The target is a methyltransferase type 11 domain-containing protein from an unclassified Streptomyces.

Target sequence, possibly a single domain: MTDQFDQLAADWDTTRATGRDDPLCDAIARGGPLPAGPCLELGSGTGLFTPLLAAAFPTVISLDLSERMLRQAAGRSPRRVRADASRLPFPDASVAAVAAIDMLLFPTETARVLAPEGVLLWINQLGEDGPLYLPADDVAAALPGSWQATEAAAGWGSWAILRRT

Starting nanobody, numbered sequentially along the chain: QVQLVESGGGLVQAGGSLRLSCAASGFTFRISLAAWYRQAPGKEREWVAAITIKSARTKYADSVKGRFTISRDNAKNTVYLQMNSLKPEDTAVYYCYVLSLSDYWGQGTQVTVSA

Predicted structure:
């Protein structure tokens, strides 16, 4: 029973990628310059969006709490870490970008691991319909320090890129 | 506990109509999207229609556009699929799908369209 529906969930992930790529693609295309360096993908799941991030960043490190999801991501995401995003296993100022796609915001850890020129990609594939949605201004206000957002709607969703000011 | 209860399937002659229902309960986080999928014997499962719950944006597979309508009643936490102008090729088990923080599937309801 569970295995049959797990297969249907994997097919839905493929459908969501087809219908839900627009916000991430649009952010990469229109969000302004992205710093060179490693991108940390939070809550990567099956790695559906990892190839899109890999087109924009030289290294993508996928992070998820679920070992099963990381195993399913093997063909899409070669660098996978099982960890809790509330305590990221990375040094201060060590990554160029954090990508949070339909993910909880972890303001302290996100700001900590980002290099001074680093960016947060805050992507909501279903925009306000998503249960974890926060407006870009709320994200900026929650991050330690001073941040500004570039944002747009795309497809059924929205994106914001947050940069220190 | 999360539960999805599907109803409304059955046998109908070609050209007829059916309305499927999927009642959702037990979610900690609100539902963001619901969809219907179908699987005919010996075929791969295919997506049919989707609706976003808060804003009611809809999308349909080409094979059902103009014949099927997805809707929801947020007061009842229920999603509907109105199926008109049914064809024998619509014969399948129809599954309700719901997205919150994770995805959830119903057990399926049989739709059989006779010539």
């Amino acid at each position: 029973m569970t295995d049959q529906f797990d297969q249907l969930a994997a097919d839905w992930d493929t459908t969501r990628a087809t219908g839900r790529d627009d916000p991430l693609c649009d952010a990469i295309a229109r969000g302004g310059p992205l710093p060179a360096g490693p991108c940390l993908e939070l809550g990567s799941g099956t790695g559906l969006f990892t190839p899109l991030l890999a087109a924009a960043f030289p290294t993508v490190i996928s992070l998820d709490l679920s070992e099963r999801m990381l195993r399913q991501a093997a063909g899409r995401s070669p660098r996978r870490v099982r960890a809790d995003a509330s305590r990221l296993p990375f040094p201060d100022a060590s990554v160029a970008a954090v990508a949070a796609i339909d993910m909880l915001l972890f303001p302290t850890e996100t700001a900590r691991v980002l290099a001074p020129e680093g960016v947060l990609l805050w992507i909501n594939q279903l925009g306000e319909d998503g249960p974890l949605y926060l407006p870009a201004d709320d994200v900026a206000a929650a991050l330690p320090g001073s941040w500004q957002a570039t944002e747009a709607a795309a497809g059924w969703g929205s994106w914001a890129i947050l940069r220190r000011t | 506990q999360v539960q999805l209860v599907e109803s409304g399937g059955g046998l109908v002659q070609a050209g007829g109509s059916l309305r499927l229902s999927c009642a959702a309960s037990g979610f900690t986080f609100r539902i963001s999207l619901a969809a219907w999928y179908r699987q005919a014997p010996g075929k791969e499962r295919e997506w049919v229609a989707a609706i976003t719950i808060k804003s009611a944006r809809t999308k349909y597979a080409d094979s059902v556009k103009g014949r099927f309508t997805i809707s929801r009643d947020n007061a009842k936490n229920t999603v509907y699929l109105q199926m008109n102008s049914l064809k024998p090729e619509d014969t399948a088990v129809y599954y309700c799908y719901v997205l919150s923080l994770s995805d959830y599937w119903g057990q399926g309801t049989q739709v059989t369209v006779s010539a």

All structures and binding effects here are model predictions, and experiments might show something different.

What does Arg30Pro do in the binder's CDR1? Predicted affinity is about unchanged. Arg30 hydrogen bonds to the backbone of the target's Glu128, Asp129 and Gly130, while proline makes no lasting contact, and binder Lys54 also loses its backbone bond to Asp129. These bonds appear dispensable here. The starting design remains the reference, the best so far, on which each candidate is built.

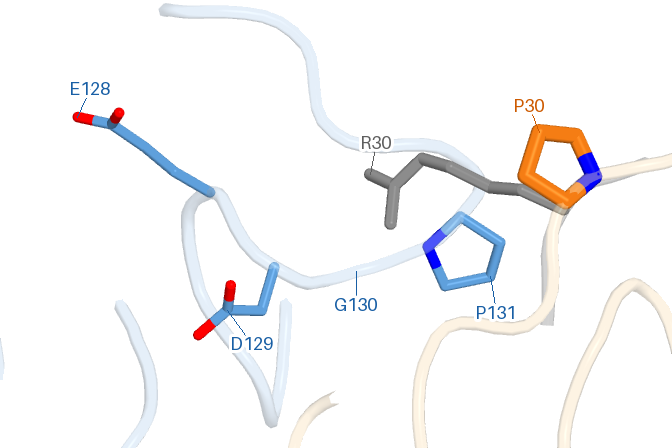
Arg30Pro beside target Glu128, Asp129, Gly130 and Pro131, with the old side chain gray, the new one orange and target residues blue. Only one of the repeated predictions is pictured each time, with dashes for its possible hydrogen bonds; the text goes by what most predictions agree on, which may be fewer bonds.

How does Phe29Trp + Leu33Arg fare in the same loop? Predicted affinity falls. In the reference, Phe29 only grazes target Pro131, while Leu33 rests against target Leu126 and Trp156. The candidate cannot be placed with confidence. A charge may suit that hydrophobic patch poorly, though the bulkier tryptophan could also contribute.

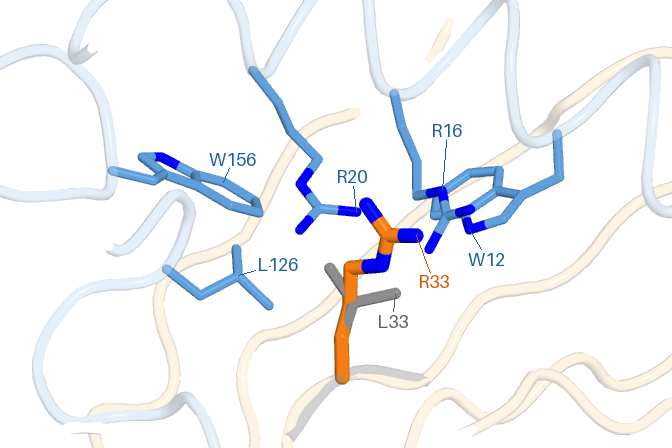
Leu33Arg laid onto the reference pose, near target Arg20, Leu126 and Trp156.

What about Ile53Arg + Arg57Tyr in CDR2? The pair is computed to be strongly unfavorable, with no reliable pose. Ile53 only brushes target Asp129, but Arg57 forms a salt bridge with it, hydrogen bonds to the backbone of target Leu126 and Trp156, and lies against Trp156. Tyrosine cannot supply that charge, which makes it the likelier cause.

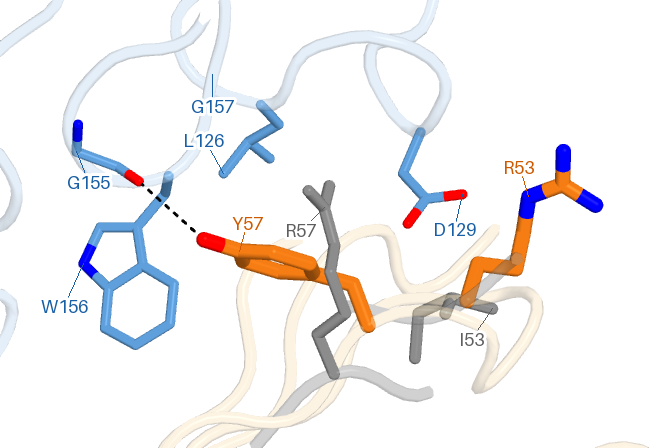
Arg57Tyr and Ile53Arg with target Leu126, Asp129 and Trp156.

And Ser55Gly + Arg57Val, also in CDR2? Predicted affinity drops sharply, and the binding mode becomes uncertain. Ser55 bonds to target Asp129 through both its backbone and its hydroxyl. Glycine removes the hydroxyl and valine removes Arg57's charge and reach, so either could weaken the hold on this aspartate.

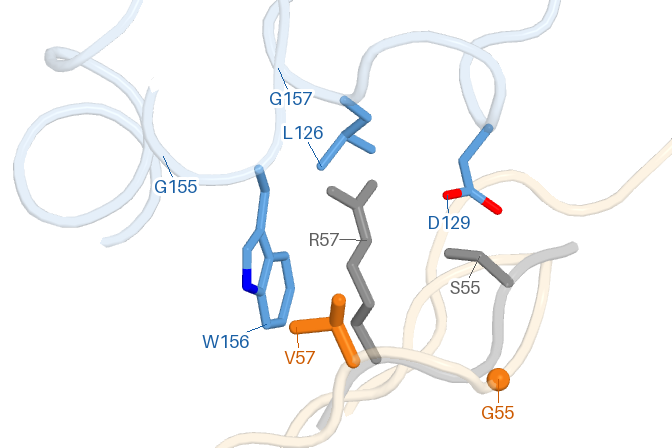
Arg57Val and Ser55Gly laid onto the reference pose, near target Leu126, Asp129 and Trp156.

What comes of Ser55Thr + Tyr97Val, in CDR2 and CDR3? Predicted affinity holds about level, and the reference stays. Threonine retains a hydroxyl, preserves serine's bonds to target Asp129 and adds some packing against it. Neither tyrosine nor valine at binder position 97 touches the target steadily in this pose.

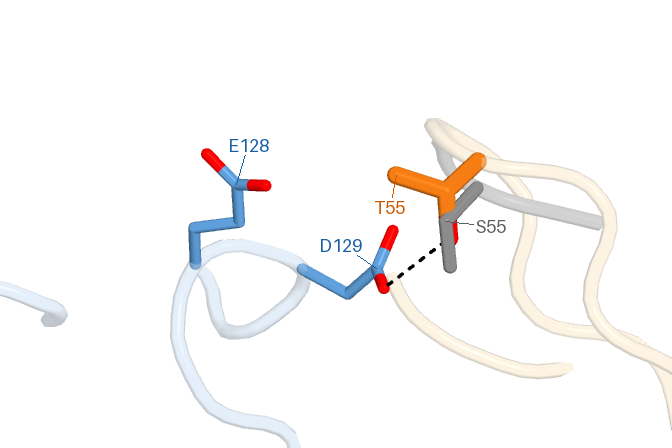
Ser55Thr beside target Glu128 and Asp129.

What happens with Leu33Ile alone in CDR1? The edit is computed to be highly unfavorable, leaving no trustworthy pose. Isoleucine is as hydrophobic as the leucine that meets target Leu126 and Trp156, but it branches closer to the backbone. Shape, then, seems to matter here as well as hydrophobicity.

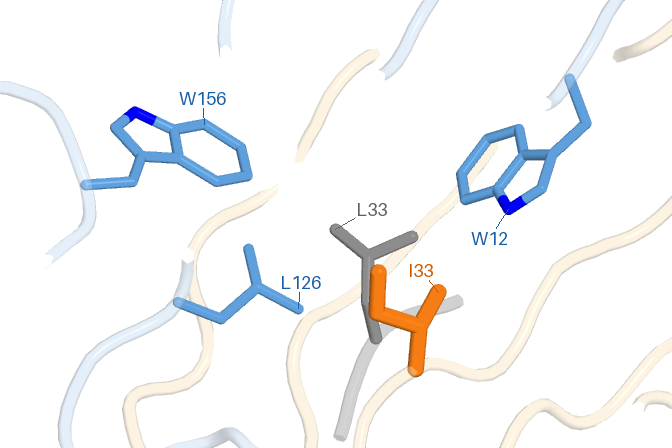
Leu33Ile with target Trp12, Leu126 and Trp156.

How about Phe29Leu + Arg57Thr, spanning CDR1 and CDR2? Predicted affinity falls steeply, and the model finds no dependable arrangement. Phe29 has little contact to lose, whereas threonine is too short and uncharged to link target Asp129 and Trp156 as Arg57 does. Every replacement of Arg57 has fared badly, although each came with a second edit.

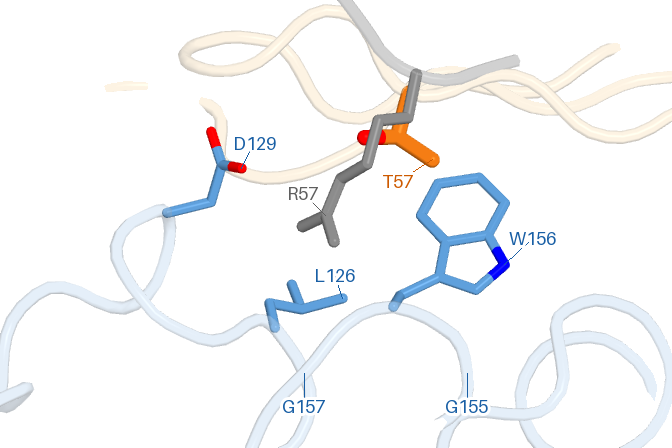
Arg57Thr with target Leu126, Asp129 and Trp156.

What follows from Arg30Pro + Thr52Arg, in those same loops? The combination is computed to be very unfavorable, with an unresolved pose. Since Arg30Pro alone is neutral, suspicion falls on Thr52Arg. Thr52 nestles against target Asp129 and Trp156, where arginine probably lacks room despite the nearby negative charge.

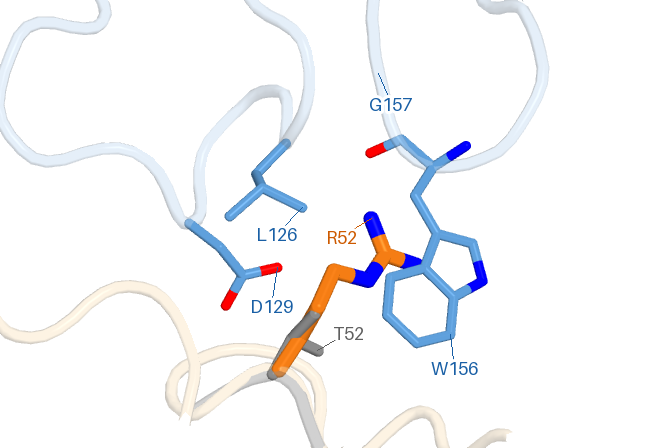
Thr52Arg laid onto the reference pose, near target Leu126, Asp129 and Trp156.

What does Ala35Tyr do at the end of CDR1? Predicted affinity falls a long way, and no convincing pose emerges. Ala35 has no steady target contact, so lost contacts cannot explain this. The large ring may crowd the interface or the binder's own structure.

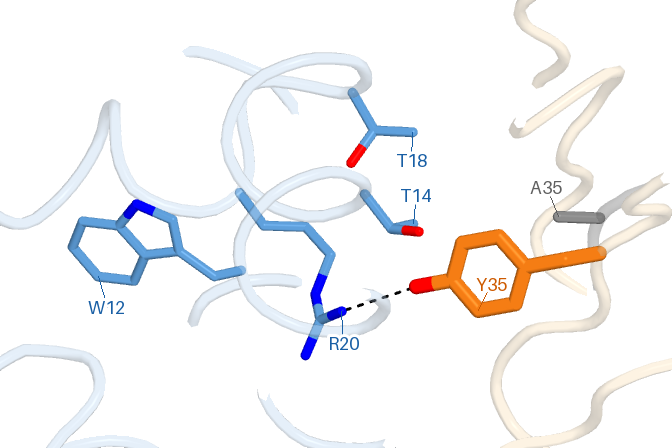
Ala35Tyr with target Trp12, Thr14, Thr18 and Arg20.

How does Tyr97Lys + Ser100Gly play out in CDR3? Predicted affinity hardly moves, so the reference stays. Neither original residue has a steady target contact, but in a shifted pose Lys97 leans on target Leu8 and Gly100 skims it. Binder Thr52 gains a hydrogen bond to Asp129, while Arg30 and Lys54 give up bonds to that target loop. Gains and losses seem to cancel.

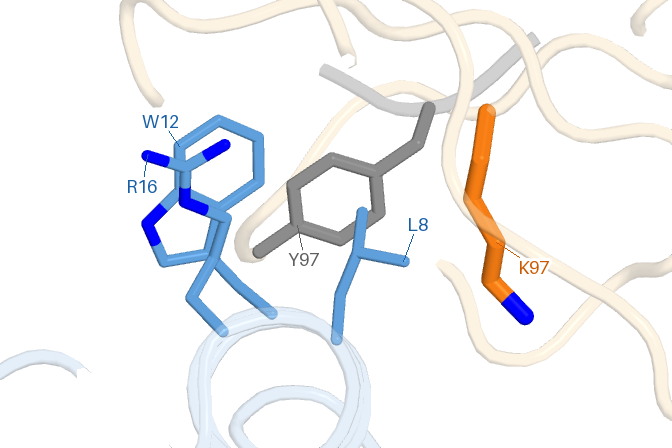
Tyr97Lys with target Leu8, Trp12 and Arg16.

What about Lys54Arg + Leu99Phe, in CDR2 and CDR3? Predicted affinity rises, and this candidate becomes the reference. Lys54 meets target Asp129 through packing and a backbone bond, whereas arginine's broad charged tip forms salt bridges with both Glu128 and Asp129. Leu99 only grazes target Arg20 and Leu126, while phenylalanine settles against Arg20 and Pro131. Hydrogen bonds also appear from binder Ser32 and Thr52 to Asp129, and from Lys59 to the backbone of target Thr18. Either edit could account for the gain.

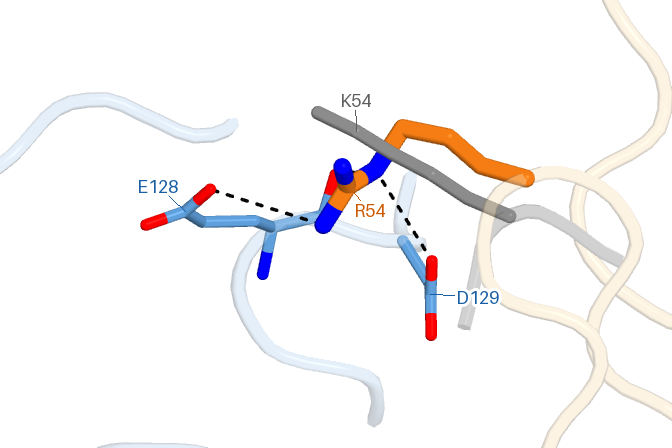
Lys54Arg beside target Glu128 and Asp129.

What does Ser32Tyr do in CDR1? It is computed to be favorable and is carried into the new reference. Serine's bond to the backbone of target Asp129 gives way to a ring lying on Gly130 and Pro131, whose exposed backbone and proline ring plausibly suit an aromatic partner. Binder Leu33 and Asp103 also engage target Arg20, by packing and a salt bridge respectively. The gain comes even though Arg30 lets go of Gly130, Lys59 loses its bond to Thr18, and Phe99 leaves Pro131.

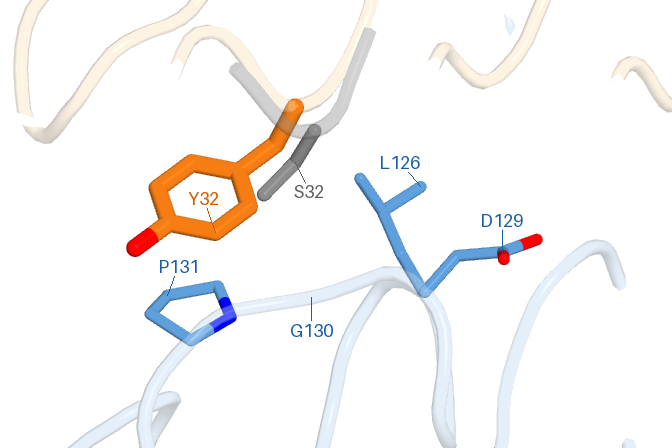
Ser32Tyr with target Leu126, Asp129, Gly130 and Pro131.

How does Ala56Gly + Phe99Asp fare, in CDR2 and CDR3? Predicted affinity goes up, and both edits enter the reference. Phe99 lies against target Arg20 and Leu126, while aspartate forms a salt bridge with Arg20, which binder Leu33 and Asp103 now release. Pairing directly with this helix arginine is the visible explanation. Position 56 has no steady target contact either way, but glycine could help by changing the loop's flexibility.

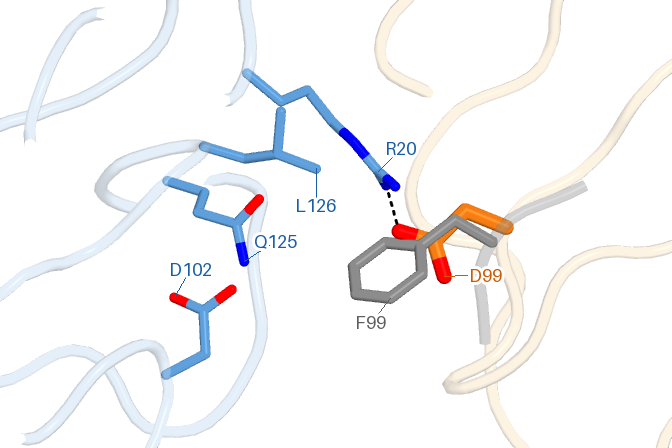
Phe99Asp with target Arg20, Asp102, Gln125 and Leu126.

What happens with Asp99Pro in CDR3? Predicted affinity plunges. The salt bridge to target Arg20 disappears, and proline merely brushes Trp12. The pose shifts, separating binder Tyr37 from Thr14, Trp47 from Thr18 and Leu101 from Pro131. Both the missing charge and proline's rigid backbone may be responsible.

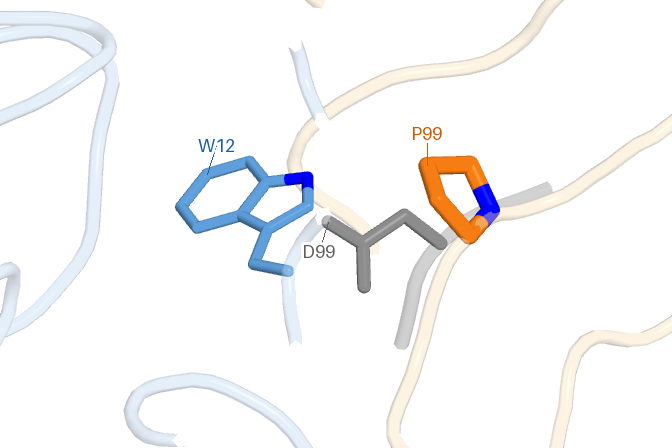
Asp99Pro near target Trp12, with the old binder laid onto the new pose.

And Leu33Ile + Asp99Leu, in CDR1 and CDR3? The pair is computed to be strongly unfavorable. Ile33 still reaches target Leu126 and Trp156, but Leu99 finds no steady partner in place of Arg20. As the pose moves, binder Trp47 loses target Ala17 and Thr18, and Leu101 loses Pro131. Leu33Ile is already costly alone in the starting design, so the lost salt bridge cannot take all the blame.

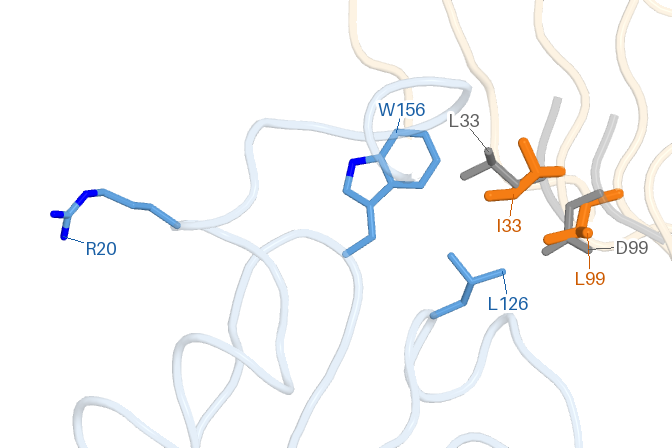
Leu33Ile and Asp99Leu with target Arg20, Leu126 and Trp156.

What comes of Arg30Tyr + Arg54Val, in CDR1 and CDR2? Predicted affinity falls. Tyr30 drops arginine's bond to the backbone of target Asp129, and Val54 makes only glancing contact with Asp129 in place of salt bridges to it and Glu128. Given the earlier tolerance for proline at position 30, the lost charge at 54 is the likelier cause.

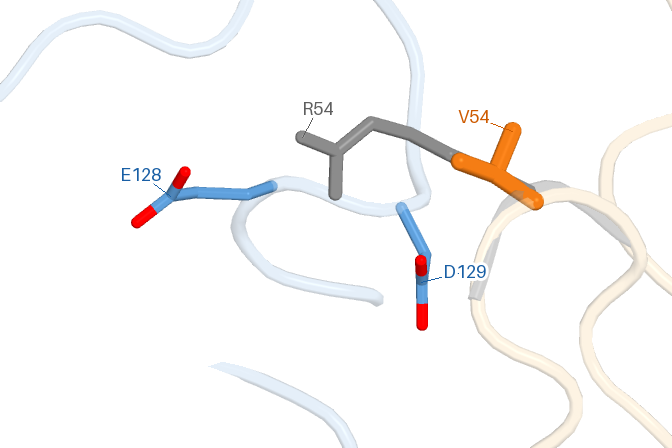
Arg54Val beside target Glu128 and Asp129.

How about Tyr32Pro + Arg54Lys in those same loops? Predicted affinity suffers a large fall. Proline only skims the target loop where tyrosine covered Gly130 and Pro131. Lysine bonds to the backbone of target Glu128 and touches Asp129, but forms neither salt bridge despite its charge. The pose shifts, and binder Tyr37 and Leu101 lose Thr14 and Pro131 respectively. Both edits plausibly contribute.

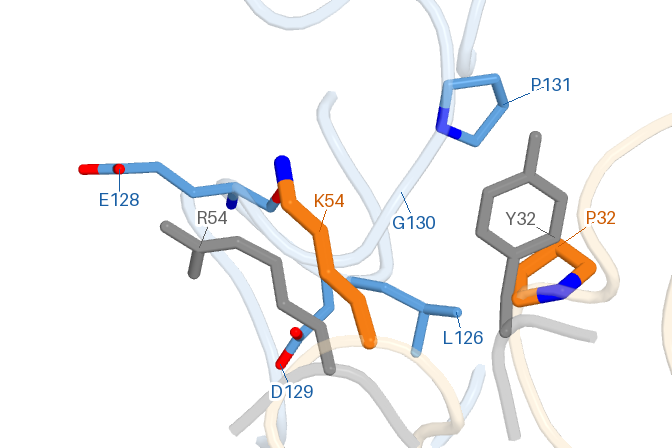
Arg54Lys and Tyr32Pro with target Glu128, Asp129, Gly130 and Pro131.

What does Tyr32Phe + Asp99Leu do, in CDR1 and CDR3? The result is computed to be very unfavorable. Phenylalanine preserves the ring contact with target Gly130 and Pro131, while Leu99 gives up the Arg20 salt bridge and just grazes Leu126. Binder Tyr37 and Leu101 again lose their contacts. This points toward Asp99Leu, although a role for tyrosine's hydroxyl is not excluded.

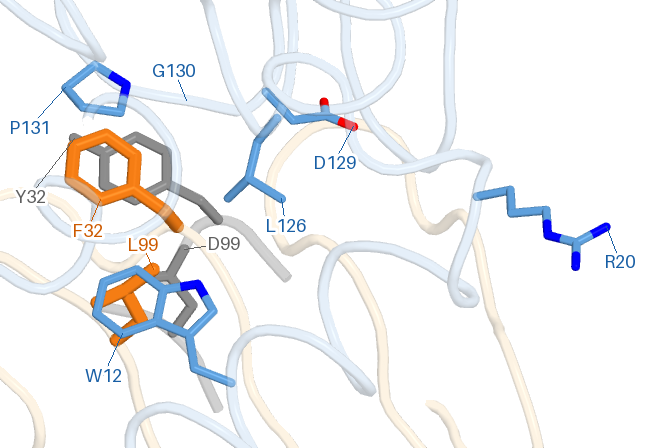
Tyr32Phe and Asp99Leu with target Arg20, Leu126, Gly130 and Pro131.

The best design overall carries Ser32Tyr + Lys54Arg + Ala56Gly + Leu99Asp relative to the start. It has a confidently modelled interface and much higher predicted affinity.

Its sequence is: QVQLVESGGGLVQAGGSLRLSCAASGFTFRIYLAAWYRQAPGKEREWVAAITIRSGRTKYADSVKGRFTISRDNAKNTVYLQMNSLKPEDTAVYYCYVDSLSDYWGQGTQVTVSA

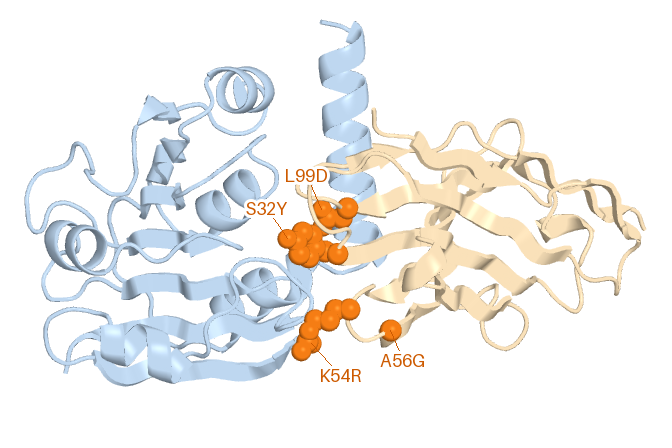
The whole final complex, with the target pale blue, the binder pale orange and the side chains that differ from the start as orange spheres.

The predictions favor a binder that surrounds the target's acidic Glu128 and Asp129 with arginines at 54 and 57, a compact threonine at 52, and serine or threonine at 55. They favor leucine at 33 against target Leu126 and Trp156, with binder Ala50, Arg57 and Lys59 also touching that tryptophan. Target Gly130 and Pro131 suit an aromatic ring at 32, preferably tyrosine, with binder Leu101 alongside. On the target's helical side, aspartate at 99 pairs with Arg20, while binder Tyr37, Trp47, Tyr97 and Trp105 cover the patch formed by Thr14, Ala17 and Thr18.

Positions 30 and 97 appear more forgiving, at least in the starting design. The predictions argue against bulk at 35 or 52, isoleucine or arginine at 33, proline at 32 or 99, and giving up the salt bridges at 54, 57 or 99, though several of these warnings rest on paired edits.